Editing a nanobody against ThiamineS protein

The target is ThiamineS protein from Actinomycetes, possibly a single domain of it.

Target sequence: MAVTVYIPGALRNEAEGAKSLDVEVDANATLGAVLDTVASRHPRLGRRVRDERGQVRRYVNVFIGDDECRTLSGVDTKVPDGTEVRILPSVAGG

Starting nanobody, numbered sequentially like the target: QVQLQESGGGLVQPGGSLRLSCAASGSIDDVNAIGWYRQAPGKQREPVAISMIGGYIEYAEPVKGRFTISRDNAQNKVYLQMNSLKPEDTAVYYCWLDDKETMEESWGQGTQVTVSS

Structure prediction before any mutation:
Amino acid sequence: MAVTVYIPGALRNEAEGAKSLDVEVDANATLGAVLDTVASRHPRLGRRVRDERGQVRRYVNVFIGDDECRTLSGVDTKVPDGTEVRILPSVAGG
Amino acid sequence: QVQLQESGGGLVQPGGSLRLSCAASGSIDDVNAIGWYRQAPGKQREPVAISMIGGYIEYAEPVKGRFTISRDNAQNKVYLQMNSLKPEDTAVYYCWLDDKETMEESWGQGTQVTVSS
């Protein structure tokens, strides 16, 4: 299935200027699998989004549709077909 | 591209209050995020309060409990109520949004807030 990943303006330099990425993953893939594919294509962006343990960093929020992932199952949350994933800024550290 | 114009800044004594207003030239119903950043002299611009999709709101730790972001989608305005102001809050405050449809961010020109005796 294809998942669109929105990239906030502050991180676009880490993705060679891309505003979004179309990511191919297996059916029933988790957010973690989506972000693994993002990181394999753009390693710098991947390092900005997740820490060394694979968890989403406090400096960003990742939304699956309208829901911030930490209110669900985090990176283990399954991403429904046709759902947008959005990387948005966090005020953490500010 | 949506244009943003801030107002409501000024000089205030410590402990005082100010309400910042931001007028958008277009609809703010379908933004990924909208909110406020600030930049003190010699420092990097930092986020203060951001209202995100799904009603998710975040505040920077130094302003929690003192600042409140709110929106009037019908009038395309966003506000920052700033209470119990401290000298450390002195900065230029910028309205900011991330437009869902255009995938472009917009910045206001900024409004100065000065907290001094």

Binding was never measured, so every structure and outcome here is a computed prediction.

What happens if the first candidate makes the edit I53K in the binder's CDR2? It is predicted to destabilize the complex severely. In the starting design, which is the baseline for now, Ile53 rests against the target's Phe63 and Leu88. With lysine, the model cannot place the binder reliably. A charged side chain is probably a poor match for these hydrophobic neighbours.

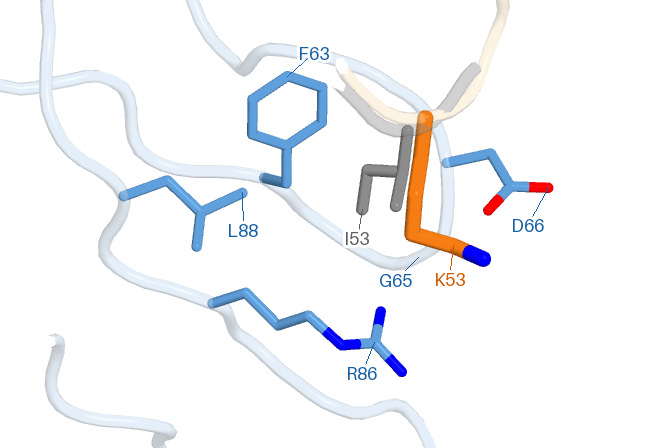
I53K near the target's Phe63, Arg86 and Leu88, with the old side chain gray, the new one orange and target residues blue. Dashes in these pictures mark polar contacts in a single prediction; a bond that most other predictions lack is treated as absent in the text.

How does the baseline respond to N32Y/Y56I, one edit in CDR1 and one in CDR2? The modelled interaction gets much weaker. Asn32 normally hydrogen-bonds to the target's Arg86 and touches its Leu88, while Tyr56 lies against the target's Phe63 and Glu68. The candidate, which enlarges one side chain and takes the ring from the other, has no dependable bound structure. Either edit could be responsible.

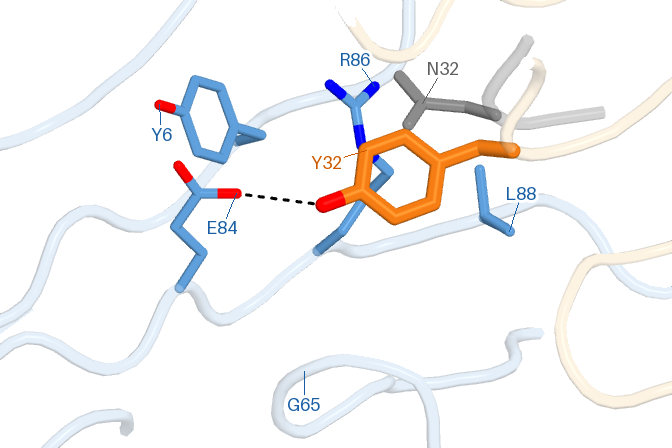
N32Y with the target's Tyr6, Glu84, Arg86 and Leu88.

What about N32D/I53F? The predicted effect is strongly negative. Aspartate puts a charge on the binder's hydrogen-bonding partner for target Arg86, and phenylalanine brings a rigid ring to the spot where isoleucine meets target Phe63 and Leu88. The binder's position becomes uncertain, and this candidate alone cannot separate charge from bulk.

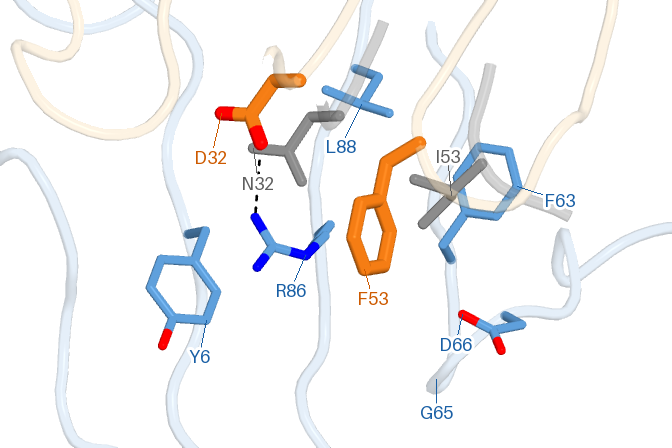
N32D/I53F among the target's Tyr6, Phe63, Arg86 and Leu88.

Does a small addition to CDR2, G54S, make a difference? It is predicted to destabilize the complex greatly. Gly54 only grazes the target's Asp66, yet with serine no trustworthy binding arrangement emerges. So faint a contact does not explain the loss. Glycine can adopt backbone angles that other residues resist, and the loop may depend on that freedom.

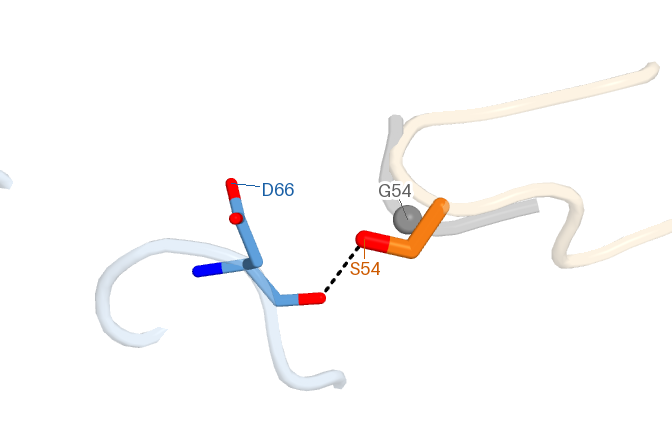
G54S beside the target's Asp66.

Next, how does N32D/D98R fare, with its second edit in CDR3? The modelled interaction becomes far weaker. The binder's Asp98 ordinarily sits against the target's Tyr6 and hydrogen-bonds to it. Arginine is longer and opposite in charge, and it arrives along with a change to the residue that holds target Arg86. The model settles on no clear placement, leaving each edit's share unknown.

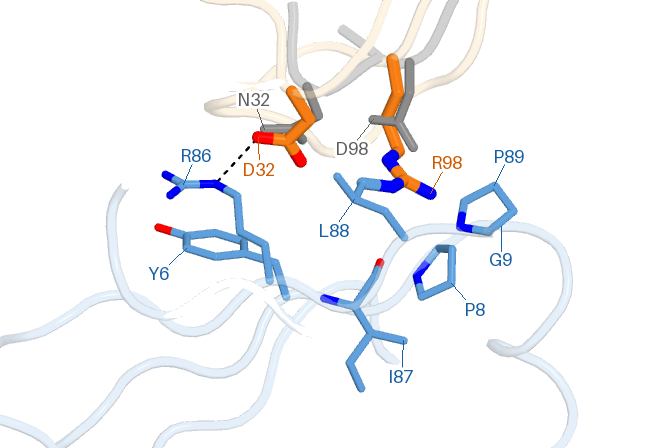
N32D/D98R with the target's Tyr6, Pro8, Arg86 and Leu88.

What comes of two conservative CDR3 edits, D98E/M103L? The predicted effect is negative. Glu98 gives up the target's Tyr6, instead forming a salt bridge with its Arg12 and a hydrogen bond to its Gly9 backbone. Leu103 does what methionine did, touching target Tyr6 and Lys19 and hydrogen-bonding through its backbone to Arg12. The binder's Met52 and Lys100 also gain contact with target Leu88 and Arg86, respectively. The longer acid may seat the loop less well, though the edits are not tested separately.

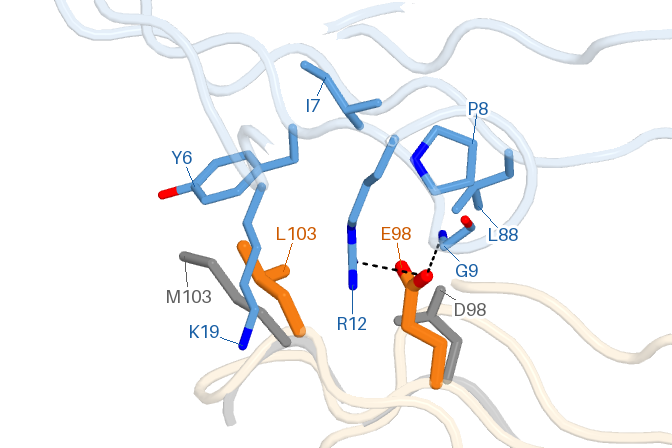
D98E/M103L near the target's Tyr6, Gly9, Arg12 and Lys19.

Where does Y56H/D98V leave the design? The modelled interaction is essentially unchanged, and the baseline stays. His56 keeps a ring against the target's Phe63 and Glu68. Val98 loses the bond to target Tyr6 and just brushes Leu88. Nearby, the binder's Thr102 gains a backbone hydrogen bond to target Arg12, its Met103 trades target Lys19 for Ile7 and Pro8, and its Lys100 no longer sits close to the similarly charged target Arg86. These gains and losses may cancel.

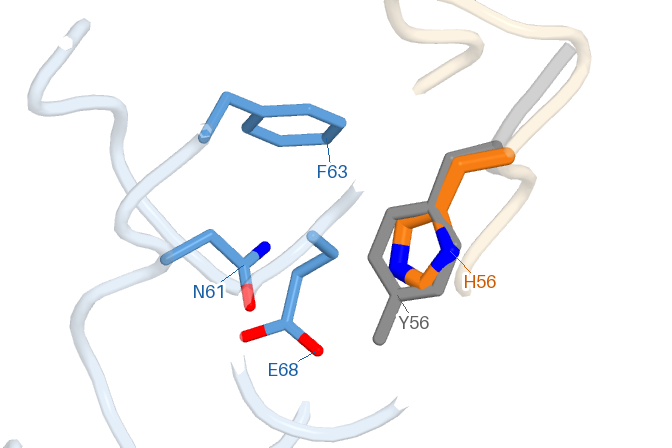
Y56H with the target's Asn61, Phe63 and Glu68.

And if the edits are I50Y/D98R? They are predicted to destabilize the complex badly. The binder's Ile50, in CDR2, makes a hydrophobic contact with the target's Val91, and Asp98 bonds to the target's Tyr6. Both replacements are much larger, and the bound structure can no longer be predicted with assurance. Crowding at either site is plausible.

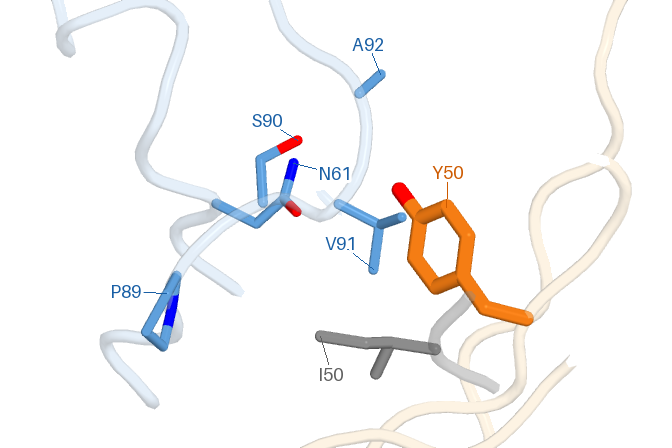
I50Y near the target's Asn61, Pro89, Ser90 and Val91.

What does N32D do on its own? The predicted effect is again strongly negative. An acid might seem a natural partner for the target's Arg86, but replacing the asparagine that bonds to it leaves the binder without a reliable position. Perhaps a charge is costly so near the target's hydrophobic Leu88. This edit is enough to account for both earlier candidates containing it, so they say little about I53F or D98R.

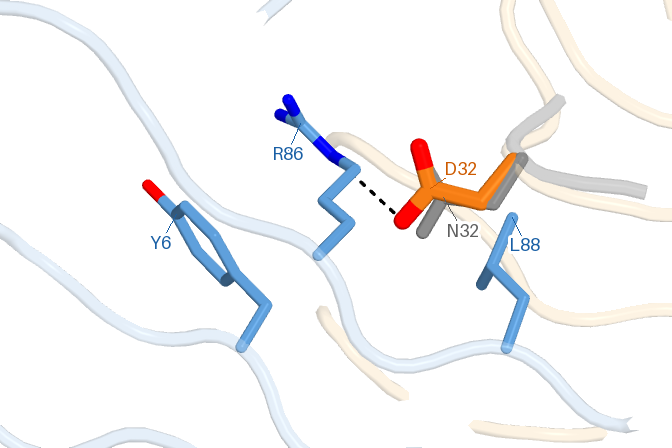
N32D with the target's Tyr6, Arg86 and Leu88.

How does CDR2 take I50P/Y56D? The modelled interaction weakens sharply, with no convincing bound arrangement. Proline replaces the isoleucine touching target Val91, restricting the backbone and removing its hydrogen-bond donor. Aspartate replaces the ring lying against target Phe63 and Glu68, and could repel that glutamate. Either might be enough to cause the loss.

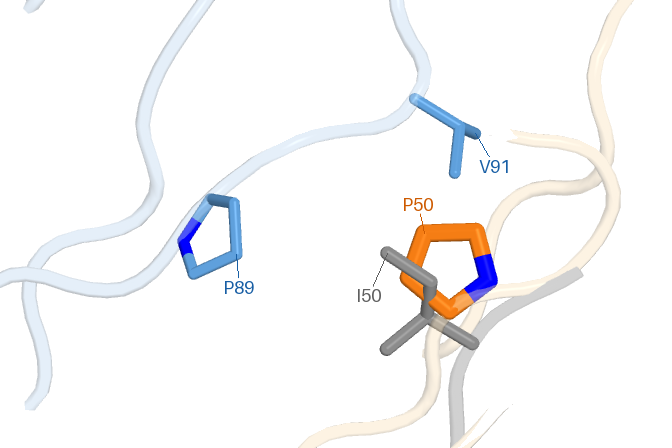
I50P, laid onto the earlier design's pose, with the target's Pro89 and Val91.

What follows from I53V/K100R, in CDR2 and CDR3? The pair is predicted to stabilize the complex. Val53 keeps the target's Phe63 and exchanges its Leu88 for Arg86. Lys100 had only an unfavourable closeness to that positive arginine. Arg100 is still close, but now lies against it and forms a salt bridge with target Glu84. The binder's Asn32 and Met52 pick up target Tyr6 and Leu88, respectively, while its Trp96 loses target Pro89. The salt bridge is an appealing explanation, although neither edit is isolated. This candidate becomes the baseline.

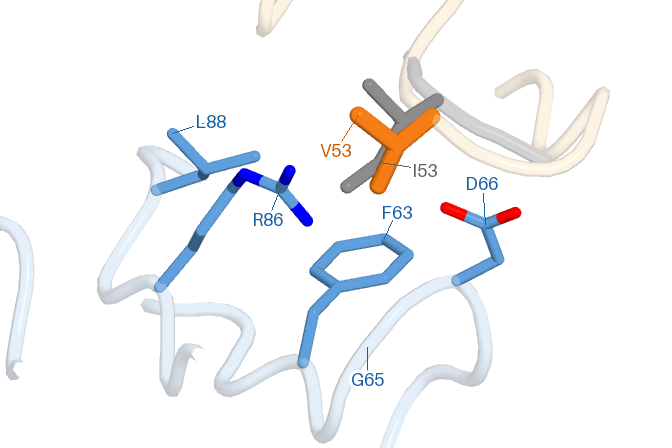
I53V among the target's Phe63, Asp66, Arg86 and Leu88.

On this new baseline, what is the result of N32M? The modelled interaction gets far weaker. Asn32 now touches the target's Tyr6 and Leu88 while bonding to its Arg86. Methionine offers no comparable hydrogen bond, and the model loses track of where the binder sits. Together with the aspartate and tyrosine candidates, this suggests that the site prefers a compact, uncharged, polar side chain.

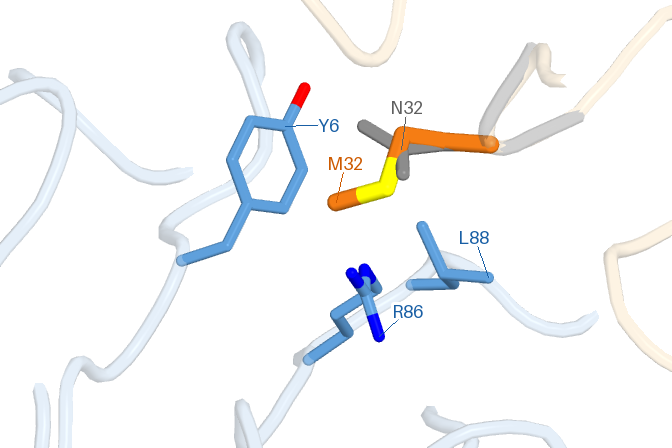
N32M with the target's Tyr6, Arg86 and Leu88.

Does trimming a CDR2 side chain with Y59A matter? The predicted effect is about neutral, and the edit is not kept. Tyrosine and alanine alike make only glancing contact with the target's Val91, and the binder's Trp96 regains target Pro89. The tyrosine ring seems to add little here.

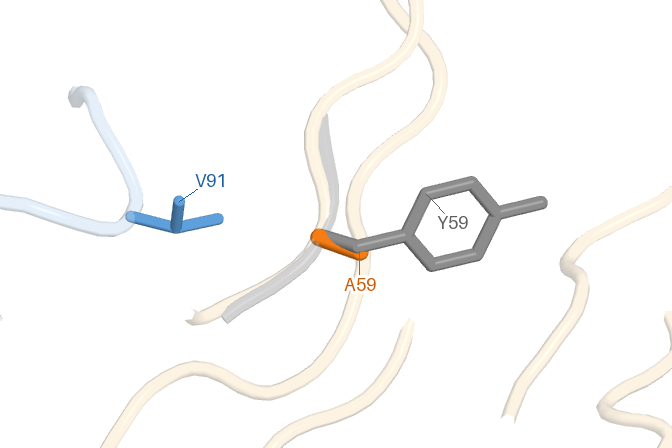
Y59A beside the target's Val91.

What if CDR3 carries D98T alone? The predicted effect is large and negative. Thr98 hardly reaches the target's Tyr6, and the aspartate's hydrogen bond is gone. New contacts do not make up the difference: binder Asn32 leans on target Arg86, binder Trp96 meets target Pro89, and binder Glu105 bonds to the target's Gly9 backbone. The lost bond may matter, but it cannot be the whole explanation, since valine was tolerated here alongside Y56H on the earlier baseline.

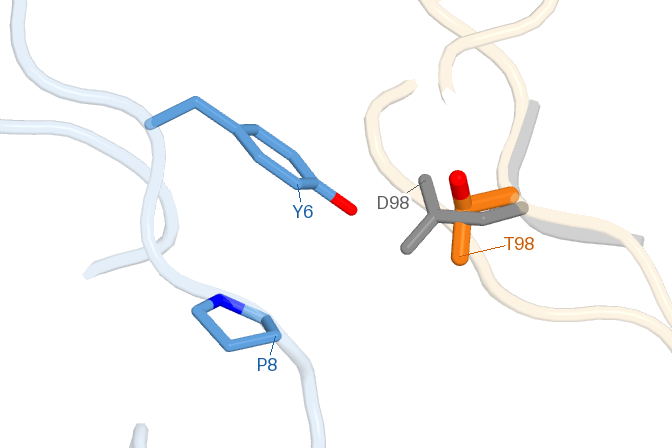
D98T with the target's Tyr6 and Pro8.

What does the edit Y59H bring? The modelled interaction gets stronger, and the candidate takes over as the baseline. His59 skims the target's Val91 just as tyrosine did, and the binder's Trp96 recovers target Pro89. Alanine restored that same contact without benefit, so the contacts leave this gain unexplained.

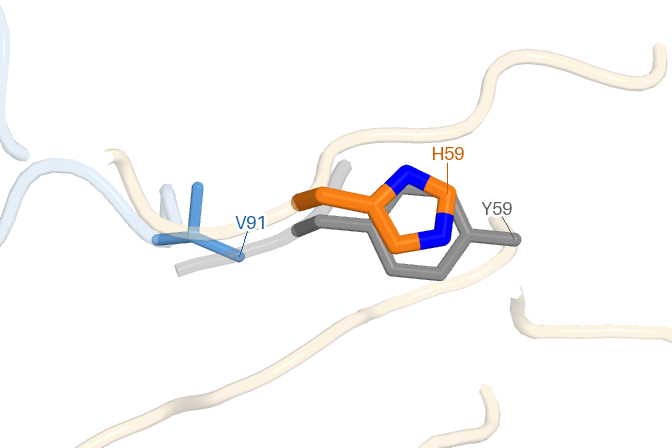
Y59H beside the target's Val91.

How does V53K play out in this setting? It is predicted to destabilize the complex. Val53 fits against the target's Phe63 and Arg86, whereas Lys53 loses both contacts and brings its positive charge near that arginine. Lost hydrophobic contact and repulsion are the likely causes, and would also fit the earlier result with I53K.

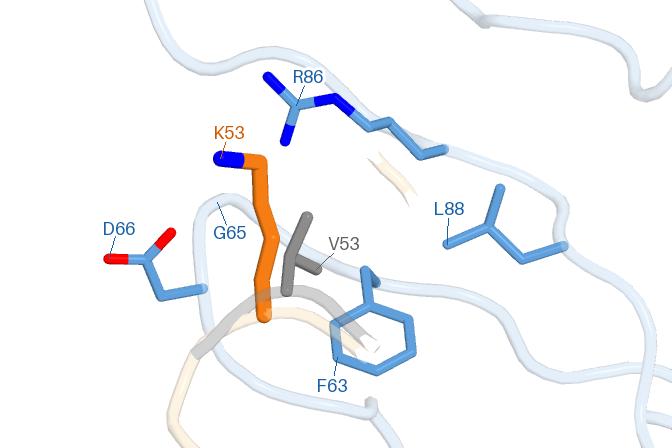
V53K among the target's Phe63, Asp66, Arg86 and Leu88.

What is the effect of D99Y in CDR3? The modelled interaction gets weaker. Asp99 is at the fringe of the target's Tyr6, and Tyr99 finds no lasting partner on the target, though the binder's Met103 gains target Ser20. These small shifts do not account for the outcome. The aspartate may help shape its own loop.

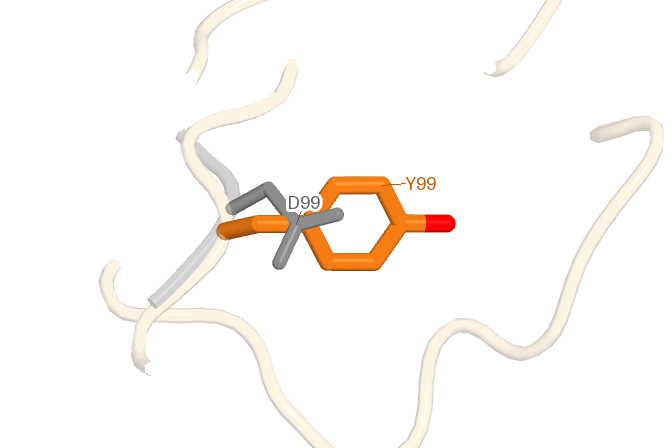
D99Y, with no target residue close enough to be drawn.

And what of M52Y in CDR2? The predicted effect is positive. In the baseline, Met52 touches only the target's Phe63. Tyr52 keeps that contact, extends to Leu88, and hydrogen-bonds to the target's Asn61 and Pro89 backbone. The binder's Asn32 also settles against target Arg86. Tyrosine appears to suit a hydrophobic patch with a polar rim, supplying a ring for one and a hydroxyl for the other. The edit is carried into the baseline.

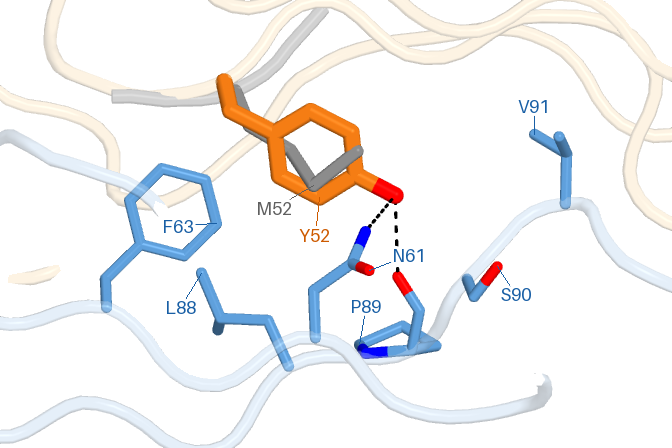
M52Y with the target's Asn61, Phe63, Leu88 and Pro89.

How does the complex respond to Y52W/T102Y? The modelled interaction becomes much weaker, so the baseline stands. Trp52 covers the target's Phe63, Leu88 and Pro89 but makes neither of tyrosine's hydrogen bonds. In CDR3, Tyr102 is as marginal to target Lys19 as threonine was. Binder Asn32 loses its snug fit against target Arg86, and binder Trp96 leaves target Pro89. The missing hydroxyl is a reasonable suspect, but T102Y could contribute.

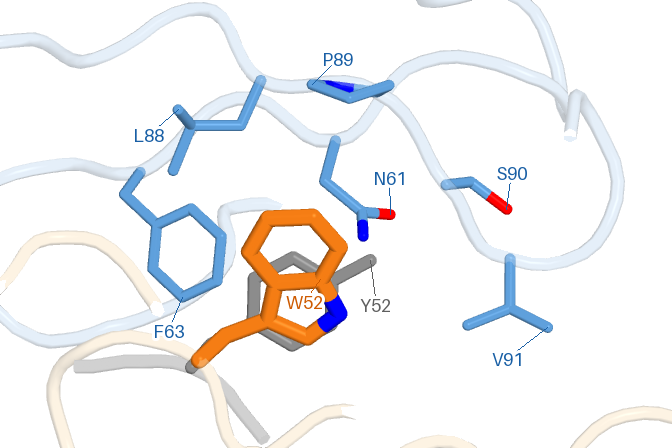
Y52W with the target's Asn61, Phe63, Leu88 and Pro89.

The best design overall carries M52Y/I53V/Y59H/K100R. It is predicted to form a far more stable complex than the starting nanobody, and its interface is modelled with confidence.

Final sequence: QVQLQESGGGLVQPGGSLRLSCAASGSIDDVNAIGWYRQAPGKQREPVAISYVGGYIEHAEPVKGRFTISRDNAQNKVYLQMNSLKPEDTAVYYCWLDDRETMEESWGQGTQVTVSS

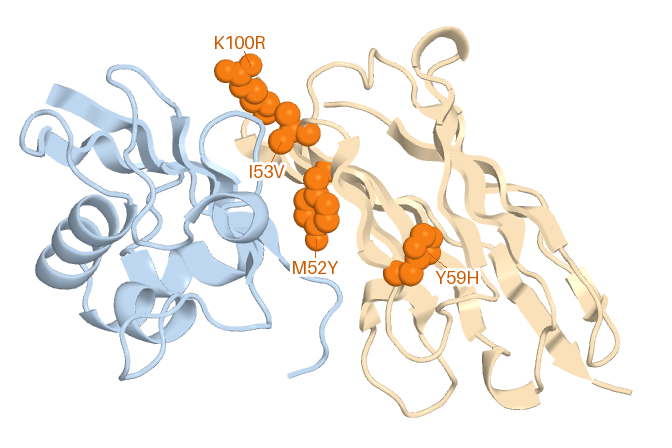
The whole final complex, with the target pale blue, the binder pale orange and the side chains that differ from the start as orange spheres.

So what does this target want? The predictions favor covering its strand residues Phe63 and Leu88 with CDR2: a tyrosine at binder position 52 that also bonds to target Asn61 and the Pro89 backbone, a compact hydrophobic residue at 53, and probably a ring at 56. Around the target's Arg86 they favor the small, neutral Asn32, with Arg100 reaching target Glu84. Asp98 is the best-supported partner for target Tyr6, and His59 helps for reasons the contacts do not reveal.

The rest of the modelled interface is less well tested. The binder's framework Pro47 and its Ile50 meet target Val91, and its Glu58 bonds to target Asn61 and the Val91 backbone. In CDR3, Trp96 rests on target Pro89, Met103 contacts target Tyr6, Arg12 and Lys19, and Glu104 forms a salt bridge with that lysine.

On the binder, the predictions argue against lysine at 53, an acid or a long side chain at 32, and threonine at 98. They also favor keeping Gly54 and Asp99, which scarcely meet the target yet prove costly to replace.